Biochemist: The target is the Peptidase S24/S26A/S26B/S26C domain-containing protein from the Rhizobium/Agrobacterium group. Its site poses a mixed problem. Ile20, Tyr38, Leu40, Ile108 and Val110 make an oily surface, continued by Val115, Leu116 and Leu119 on a helix. Yet charged Asp107, Lys109, Arg111 and Asp122 lie close by, and the strand from Val105 to Arg111 has backbone groups that want partners. A binder has to cover the grease without stranding the charges. These are the two chains.

Target: MTNLFPVPSTDKVFSNRFRIHPVEGDHMEPGLSERRDYVLLMPVQTYCCEGIYLFDLVPGGRGTLLRVQNILGGKVLLKSDNPAYSTERIMTRAEFEEVVLAYVVADIKVRDVMVLQQLCQDS

Starting binder: SEELKQFMKSVVVELFEKMISKYVKNVKVVEQEVKSKKAKDEDGEEVYEFHFEAIIEYTDKNGKEKEKKIPAIVIFNEKKGEIELEFPDEEDLN

The two are predicted to dock like this:
């Protein structure tokens, strides 16, 4: 198994390469919660590996997170993890490149928010 | 490594600012210290633990500038690509 958290290149390591994005939408629930979770994004122009990507599929939206699997014929399959959706969409690599925005390099889970709640109450 | 520590520091700074900004205004991480170690999680998987102690400046709802020290623990499972952020409870520190 290769490392799923790639080391960034030295010329693009910091603030210019990664973005923290709140999970918007529920396509990746229960694994990623719209109310609590964030993702660490690396902007990409192409398919690089199986995993979760952010896509520009809804006009005016901030993007849709979907799981991507490699399939035969140089194509990819986009799926929701949430069983309430039956989303399965097959794309060529060219179609993928037209709509892909970023690759999710890590899920960010936040536990025990009491300190943040205290900040809200210190008024 | 030092490179991983610096990467996680930048991640935590951005994450703190985004999360805390939901509750207060003008959030800025002013200072932080980072210690790291390798550890195992509850399932026996190798993880990195990063212990942050950050000073956060912000503006409360009354417009007053405030400062608060926030300790945090980041648990990074490199194999799964998972980052877990946890705020220690003072009651647990005894």
């Amino acid at each position: 198994m290769t490392n799923l958290f790639p080391v960034p290149s030295t010329d693009k390591v910091f603030s210019n390469r990664f973005r923290i994005h709140p999970v918007e939408g529920d396509h990746m629930e229960p694994g990623l919660s719209e109310r609590r979770d964030y993702v660490l994004l690396m902007p990409v122009q192409t398919y690089c590996c199986e995993g979760i990507y952010l896509f520009d599929l809804v006009p005016g939206g901030r993007g849709t997170l979907l799981r991507v699997q490699n399939i035969l014929g140089g194509k990819v399959l986009l799926k929701s993890d949430n069983p309430a959706y039956s989303t399965e969409r097959i794309m060529t690599r060219a179609e993928f490149e037209e709509v892909v925005l970023a690759y999710v390099v890590a899920d960010i889970k936040v536990r025990d928010v009491m300190v943040l709640q205290q900040l809200c109450q210190d008024s | 490594s030092e490179e991983l520590k610096q990467f996680m520091k930048s991640v935590v700074v951005e994450l703190f600012e985004k999360m805390i900004s939901k509750y207060v205004k003008n959030v800025k991480v002013v200072e932080q210290e980072v210690k790291s170690k390798k550890a195992k999680d509850e399932d026996g998987e190798e993880v990195y633990e990063f212990h942050f102690e950050a000073i956060i400046e912000y503006t409360d709802k009354n417009g007053k500038e405030k400062e608060k020290k926030i300790p945090a623990i980041v648990i990074f499972n490199e194999k799964k690509g998972e980052i877990e952020l946890e705020f220690p409870d003072e009651e647990d520190l005894n």

Structural biologist: One caution first: everything we say about structure and binding is computed, and nothing here has been measured. The starting binder lays helix 1 over the oily patch and pairs its strand 5 with the target's 105–111 strand. Each mutant is compared with the running best, which changes only when a mutant is predicted to beat it.

Biochemist: First, Glu14→Tyr, Ile73→Leu and Phe87→Pro together. Glu14, on helix 1, hydrogen-bonds to the backbone of the target's Ile20; Phe87, in a loop, rests against target Val115 and Leu116; Ile73 has no steady target contact. Is this mutant expected to keep, gain or lose binding?

Structural biologist: Likely to lose binding, and heavily. The model finds no dependable placement for it, so there are no new contacts to read. Proline removes an aromatic ring from an oily spot, which may contribute, but the three substitutions can't be separated. The starting design remains the running best.

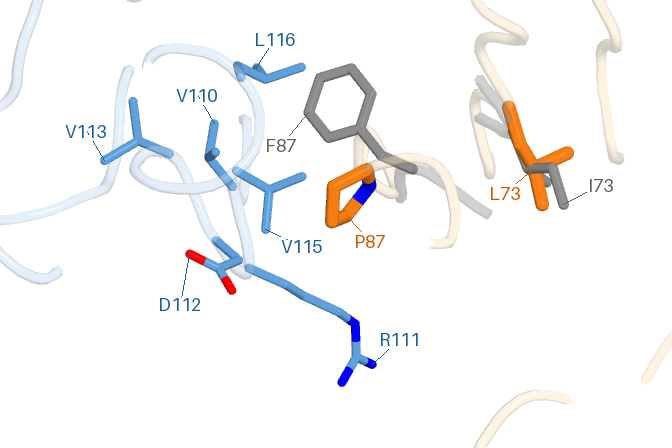
Close-up of Phe87→Pro and Ile73→Leu, with the old side chains gray, the new ones orange and target residues including Val110, Val115 and Leu116 blue. Only one of the repeated predictions is pictured each time, with dashes for its possible hydrogen bonds; the discussion ignores those that don't recur across predictions.

Biochemist: Next, Phe7→Leu, Glu82→Asp and Leu85→Ile. Phe7 touches target Phe5, Phe18 and Leu40. Glu82 sits near Asp107, a like charge. Leu85, on strand 5, touches Val110 and pairs through its backbone with Lys109 and Arg111. Better binder, worse binder, or equivalent?

Structural biologist: Worse binder, by prediction, so the running best stays. Leu7 keeps only Phe18, and Ile85 keeps the backbone pairing but loses Val110. Asp82 still faces Asp107. Phe87 picks up Val110, apparently without making up the difference. Lost oily contact is a plausible cause, though no single substitution can be blamed.

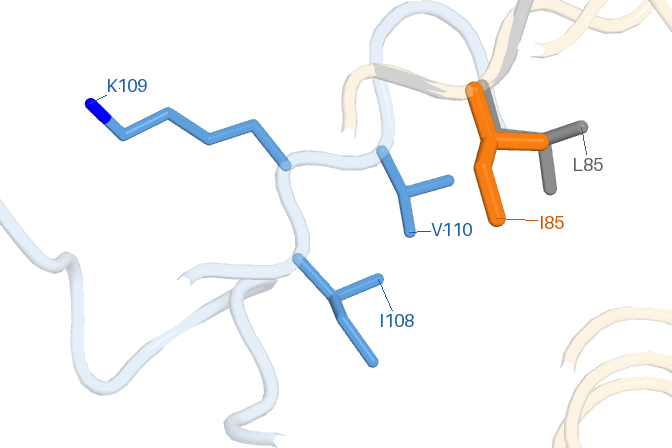
Close-up of Leu85→Ile beside target Ile108, Lys109 and Val110.

Biochemist: Briefly: Glu84→Asp and binding? Glu84, on strand 5, lies along the target's Arg111 and forms a salt bridge with it.

Structural biologist: No real effect is predicted, and the running best is unchanged. Asp84 keeps the salt bridge but, being shorter, no longer lies along Arg111. Phe7 also gains the target's Phe14. Keeping the negative charge probably explains the similar result.

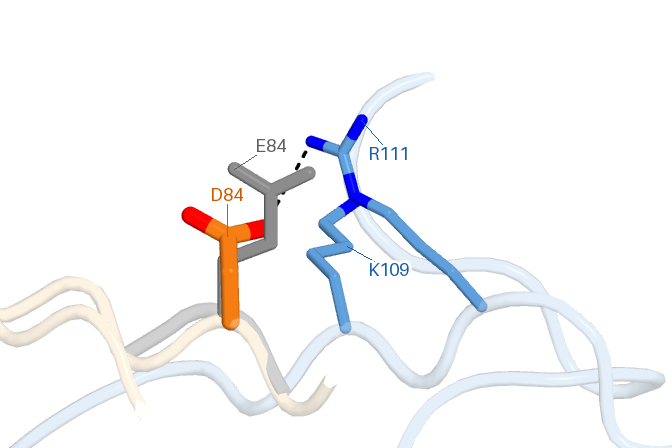
Close-up of Glu84→Asp beside target Lys109 and Arg111.

Biochemist: Thinking about Lys18→Tyr, Asn62→Leu, Lys66→Tyr and Leu85→Thr. Lys18 touches target Ile20, and Leu85 has the Val110 contact and strand pairing already described. Asn62 and Lys66 have no steady contact. Worth it?

Structural biologist: Probably not; binding is predicted to fall sharply. No trustworthy pose emerges, so the new contacts are unknown. Threonine is smaller and more polar than leucine, a doubtful match for Val110, but four substitutions came together and none can be singled out. The running best stands.

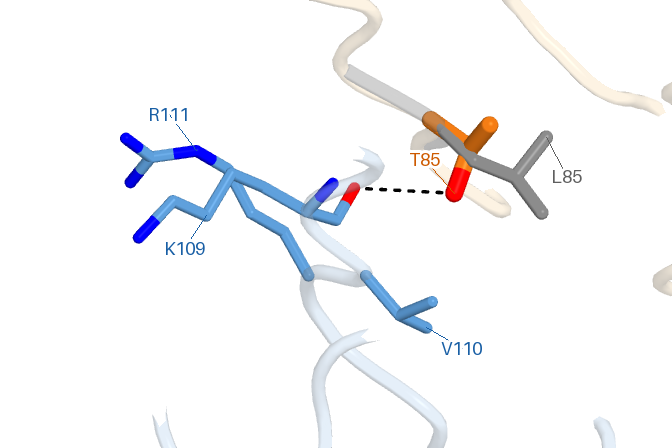
Close-up of Leu85→Thr beside target Lys109, Val110 and Arg111.

Biochemist: Could Glu14→Asn, Leu15→Phe and Tyr58→Trp weaken the interaction? Glu14 bonds to the backbone of target Ile20. Leu15, also on helix 1, sits among Ile20, Tyr38 and Ile108. Tyr58, on strand 3, touches Leu119.

Structural biologist: Yes, it likely weakens it a great deal, and the running best is kept. Again the interface can't be placed with confidence. Phenylalanine may be too bulky for Leu15's position, but the grouping leaves that unproven.

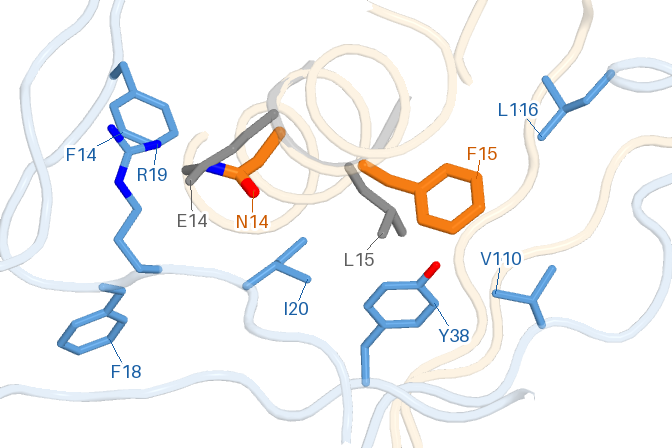
Close-up of Leu15→Phe and Glu14→Asn, with target residues including Ile20, Tyr38, Val110 and Leu116.

Biochemist: Back to position 84, now with Glu84→Ile. The glutamate has its salt bridge with target Arg111. Does this mutant bind less well than the running best?

Structural biologist: No, it is predicted to bind better, and it becomes the running best. Ile84 still lies against Arg111, while the binder's Glu86 takes up a salt bridge with that arginine. Ser10 gains Phe14, and Glu82 is no longer close to Asp107. Presumably isoleucine adds oily contact while Glu86 still answers the arginine's charge.

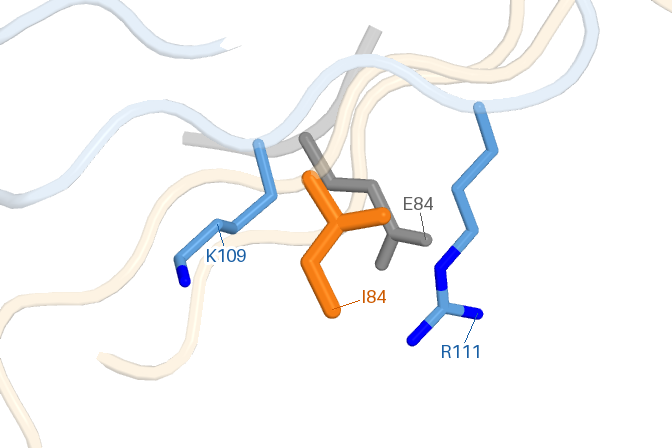
Close-up of Glu84→Ile beside target Lys109 and Arg111.

Biochemist: Now Met19→Trp alone. Met19, on helix 1, touches target Tyr38, Val110 and Leu116. Is it expected to keep, gain or lose binding?

Structural biologist: Likely to lose binding, by a wide margin. The prediction offers no reliable pose. As a lone substitution it points to this position, and the likeliest reason is size: tryptophan is much larger than methionine. The Ile84 design stays the running best.

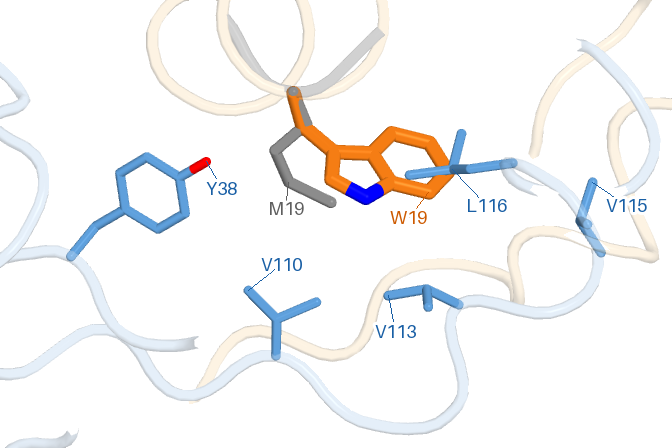
Close-up of Met19→Trp, the variant laid onto the earlier design's pose, with target residues including Tyr38, Val110 and Leu116.

Biochemist: Evaluate Leu15→Lys, also alone. The leucine still sits among target Ile20, Tyr38 and Ile108. Better, worse, or equivalent?

Structural biologist: Much the worse binder, by prediction, with no settled pose to examine. The running best holds. The probable reason is charge: lysine brings a positive group into a largely oily setting with no acidic partner among those neighbors.

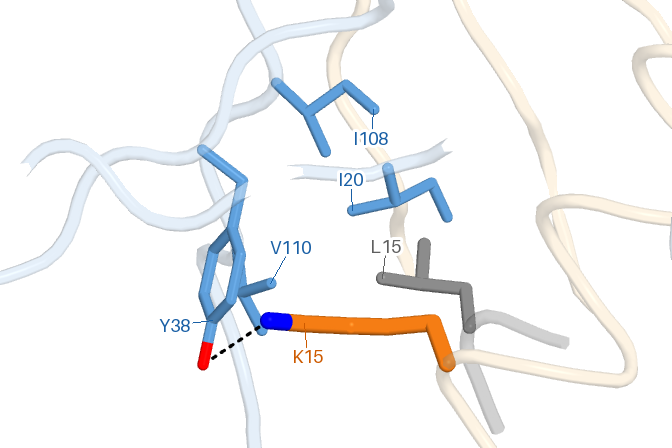
Close-up of Leu15→Lys beside target Ile20, Tyr38, Ile108 and Val110.

Biochemist: Briefly: Glu3→Lys, Gln6→Phe, Ser10→Phe and Leu15→Met, and binding? All are on helix 1. Ser10 touches target Phe14, Leu15 has its three neighbors, and Glu3 and Gln6 have no steady contact.

Structural biologist: The combination is predicted to impair it severely, so it is not carried forward. With no confident placement, the contacts can't say which of the four matters.

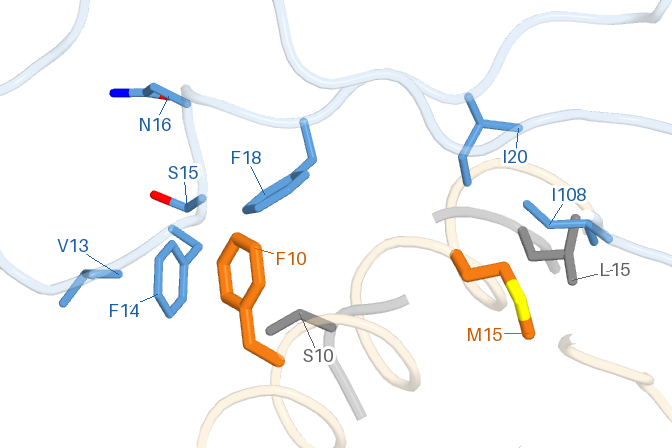
Close-up of Leu15→Met and Ser10→Phe, with target residues including Phe14, Phe18, Ile20 and Ile108.

Biochemist: Thinking about Lys18→Met, Met19→Ile and Glu90→Ser. Lys18 touches target Ile20; Met19 touches Tyr38, Val110 and Leu116; Glu90, in a loop, only grazes Gln118. Worth it?

Structural biologist: Probably, yes. A gain in binding is predicted, and this is the new running best. Met18 touches Tyr38 as well as Ile20. Ile19 keeps all three of its predecessor's contacts, and Ser90 has none that last. Swapping a charged side chain for an oily one at 18 may help, but the three substitutions share the credit.

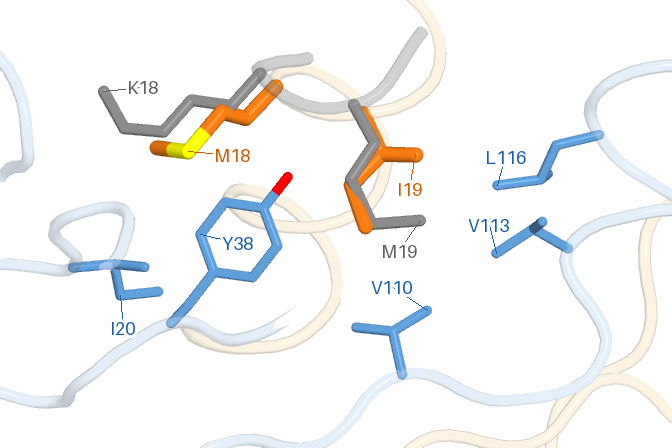
Close-up of Met19→Ile and Lys18→Met, with target residues including Ile20, Tyr38, Val110 and Leu116.

Biochemist: Could Glu3→Pro, Leu15→Met, Lys61→Tyr and Glu82→Arg weaken the interaction? Glu3 has no steady contact, Leu15 has its usual three, Lys61 touches target Ser123, and Glu82 makes only slight contact around Asp107.

Structural biologist: Yes, it likely weakens it, so the running best is retained. Arg82 forms a salt bridge with Asp107, Met15 keeps Leu15's contacts, and Phe87 gains Val110. Only Tyr61 loses its contact. The contacts don't account for the drop; they show only that a new salt bridge doesn't guarantee a gain.

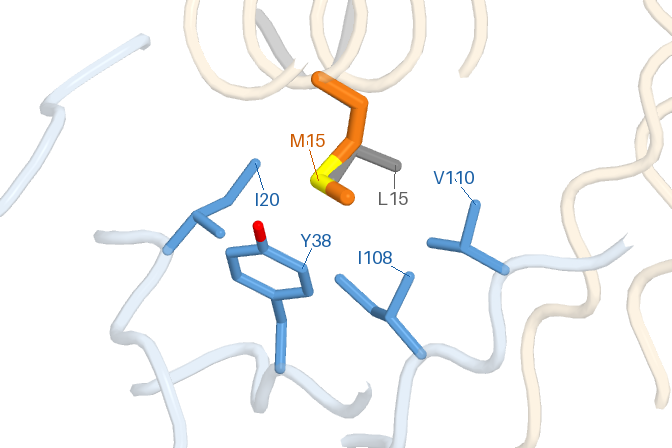
Close-up of Leu15→Met beside target Ile20, Tyr38, Ile108 and Val110.

Biochemist: Next, Val11→Trp, Glu14→Leu and Ile84→Gln. Val11 and Glu14 both touch target Ile20, and Ile84 lies against Arg111. Does this mutant bind less well than the running best?

Structural biologist: Yes, far less well, by prediction, and the running best stays. Trp11 reaches Ile20, Leu40 and Ile108, and Gln84 hydrogen-bonds to Arg111. But Leu14 hardly meets Ile20, and Ile19 loses Leu116. The bulk of Trp11 may disturb the helix's fit, though the grouping leaves that open.

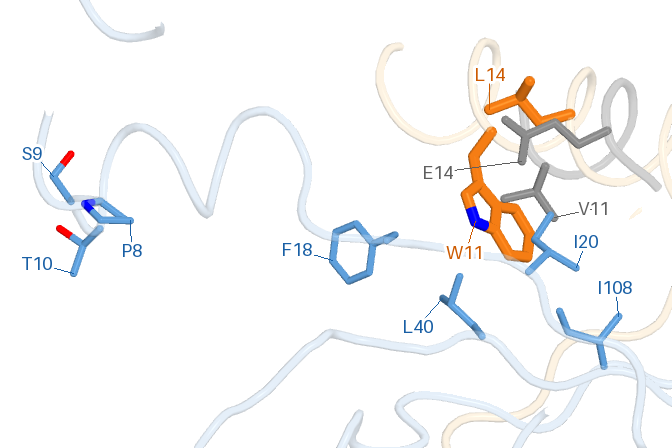
Close-up of Val11→Trp and Glu14→Leu, with target residues including Phe18, Ile20, Leu40 and Ile108.

Biochemist: Gly81→Ile, alone. Gly81 starts strand 5 and pairs backbone to backbone with target Asp107. Is it expected to keep, gain or lose binding?

Structural biologist: Likely to lose binding, and by a lot. The running best is unchanged. Ile81 keeps the pairing and touches Ala106, but Ile83 loses its own contact with Ala106. The new side chain seems to displace a neighbor rather than add to it, probably because of its size.

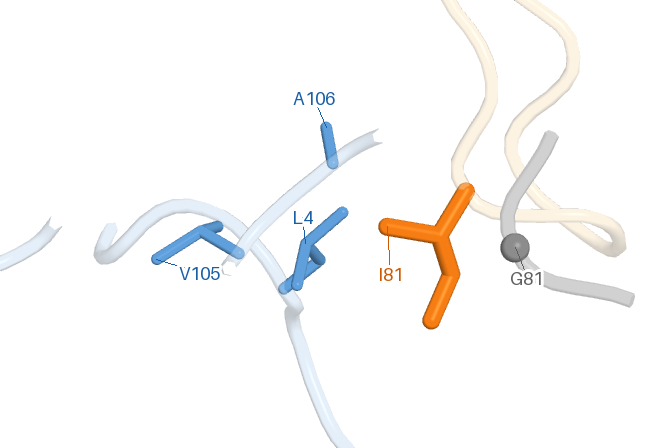
Close-up of Gly81→Ile beside target Leu4, Val105 and Ala106.

Biochemist: Evaluate Glu3→Lys, Tyr23→Gln and Leu85→Ala. Glu3 has no steady contact, Tyr23 touches target Gln117 and Cys120, and Leu85 has Val110 plus its strand pairing. Better, worse, or equivalent?

Structural biologist: Worse binder, predicted to be far worse; the running best remains. Gln23 keeps only Cys120. Ala85 holds the backbone pairing but loses Val110, which Leu15 and Phe87 now touch instead. Less oily and aromatic surface is a reasonable suspect, with the share of each substitution unknown.

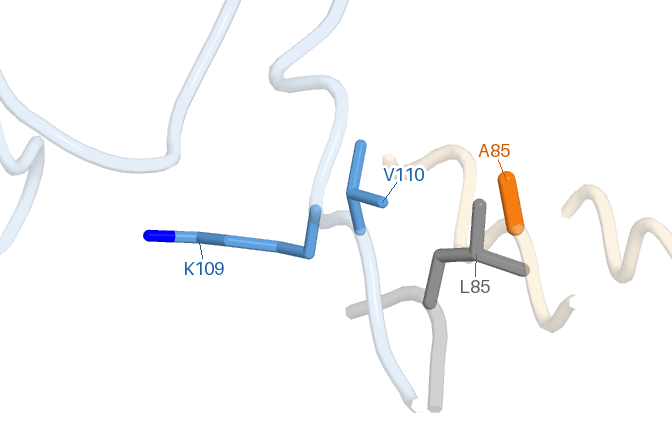
Close-up of Leu85→Ala beside target Lys109 and Val110.

Biochemist: Briefly: Asp60→Asn, Val74→Leu, Asp92→Tyr and Leu93→Asn, and binding? Leu93 just grazes target Val115; the other three have no steady contact.

Structural biologist: The group is predicted to improve it, and becomes the running best. Asn60 hydrogen-bonds to target Asp122, where Tyr58 and Lys66 also gather. Tyr92 touches Asp112, Asn93 only grazes Arg111 and Asp112, and Leu74 touches nothing steadily. Removing a negative charge near Asp122 may help, but credit can't be divided.

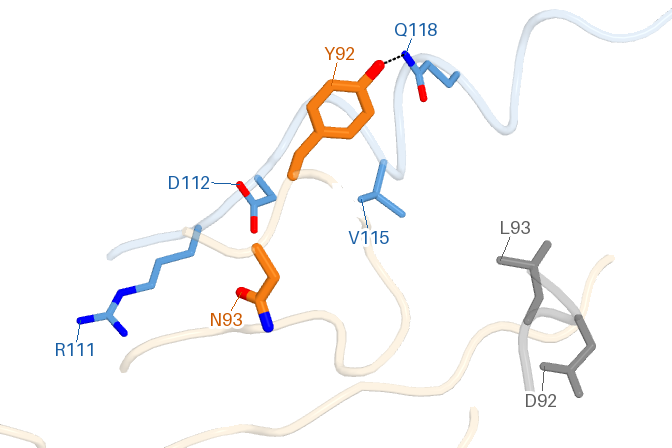
Close-up of Leu93→Asn and Asp92→Tyr, the old binder laid onto the new pose, with target Arg111, Asp112, Val115 and Gln118.

Biochemist: Thinking about Gly81→Ile again, in this new background. The glycine still pairs with target Asp107. Worth it?

Structural biologist: Probably not; binding is predicted to fall, plainly though less drastically than before. The running best stays. The contacts change as they did earlier: Ile81 gains Ala106, Ile83 loses it, and the pairing survives. Crowding is again the likely reason.

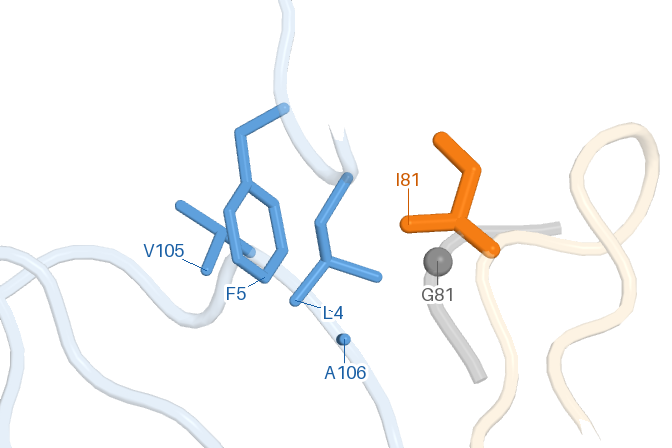
Close-up of Gly81→Ile beside target Leu4, Phe5, Val105 and Ala106.

Biochemist: Could Val11→Ile weaken the interaction? Val11 touches target Ile20.

Structural biologist: Unlikely; it should stay similar, so valine is kept in the running best. Ile11 touches Leu40 as well as Ile20, but no predicted gain follows. The two side chains are close in size and character, which fits.

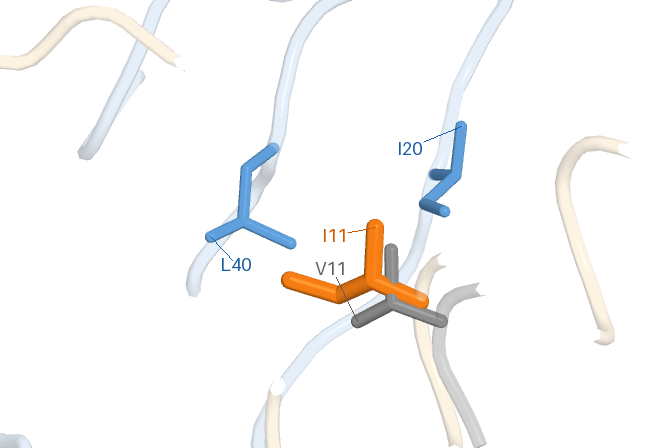
Close-up of Val11→Ile beside target Ile20 and Leu40.

Biochemist: Which design is the overall best, then?

Structural biologist: The one that gained Asn60, Leu74, Tyr92 and Asn93, on top of Ile84, Met18, Ile19 and Ser90. It is predicted to be far better than the starting binder, with a confident modelled interface.

Final binder: SEELKQFMKSVVVELFEMIISKYVKNVKVVEQEVKSKKAKDEDGEEVYEFHFEAIIEYTNKNGKEKEKKIPAILIFNEKKGEIILEFPDSEYNN

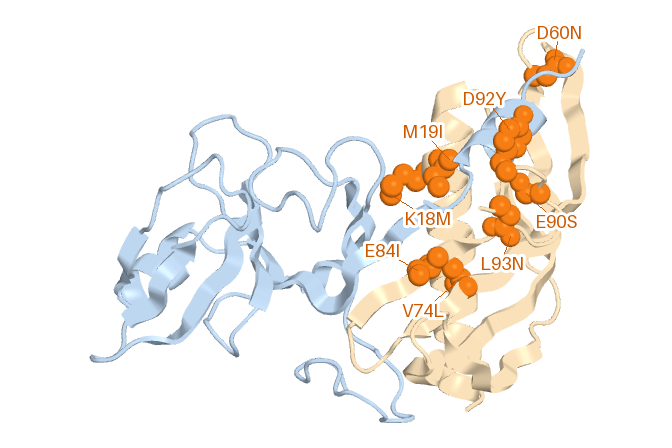
The whole final complex, target pale blue and binder pale orange, with the side chains that differ from the start as orange spheres.

Biochemist: So what does this target want from a binder?

Structural biologist: The predictions favor an oily helix 1 of measured size. Leu15 sits among target Ile20, Tyr38 and Ile108, and lysine alone there is predicted to be very costly; phenylalanine and methionine appear only in losing groups. Position 19 suits isoleucine or methionine, not tryptophan. Position 18 appears to accept methionine, and position 11 takes valine or isoleucine about equally.

Strand 5 should keep its backbone pairing with Asp107, Lys109 and Arg111. Glycine is favored at 81, since isoleucine loses in two backgrounds. Leucine at 85 is the safer choice: isoleucine, threonine and alanine all sit in losing groups, though never alone. At 84, isoleucine is favored over glutamate, with Glu86 there to pair with Arg111.

Around the edges, Phe87 covers Val115 and Leu116, while Tyr58, Asn60, Lys66 and Lys68 meet Asp122 with polar or positive groups. What to avoid is charge in the oily center, bulk where the fit is close, and the assumption that one more contact means tighter binding: Arg82 and Ile81 both gain contacts in mutants predicted to be worse.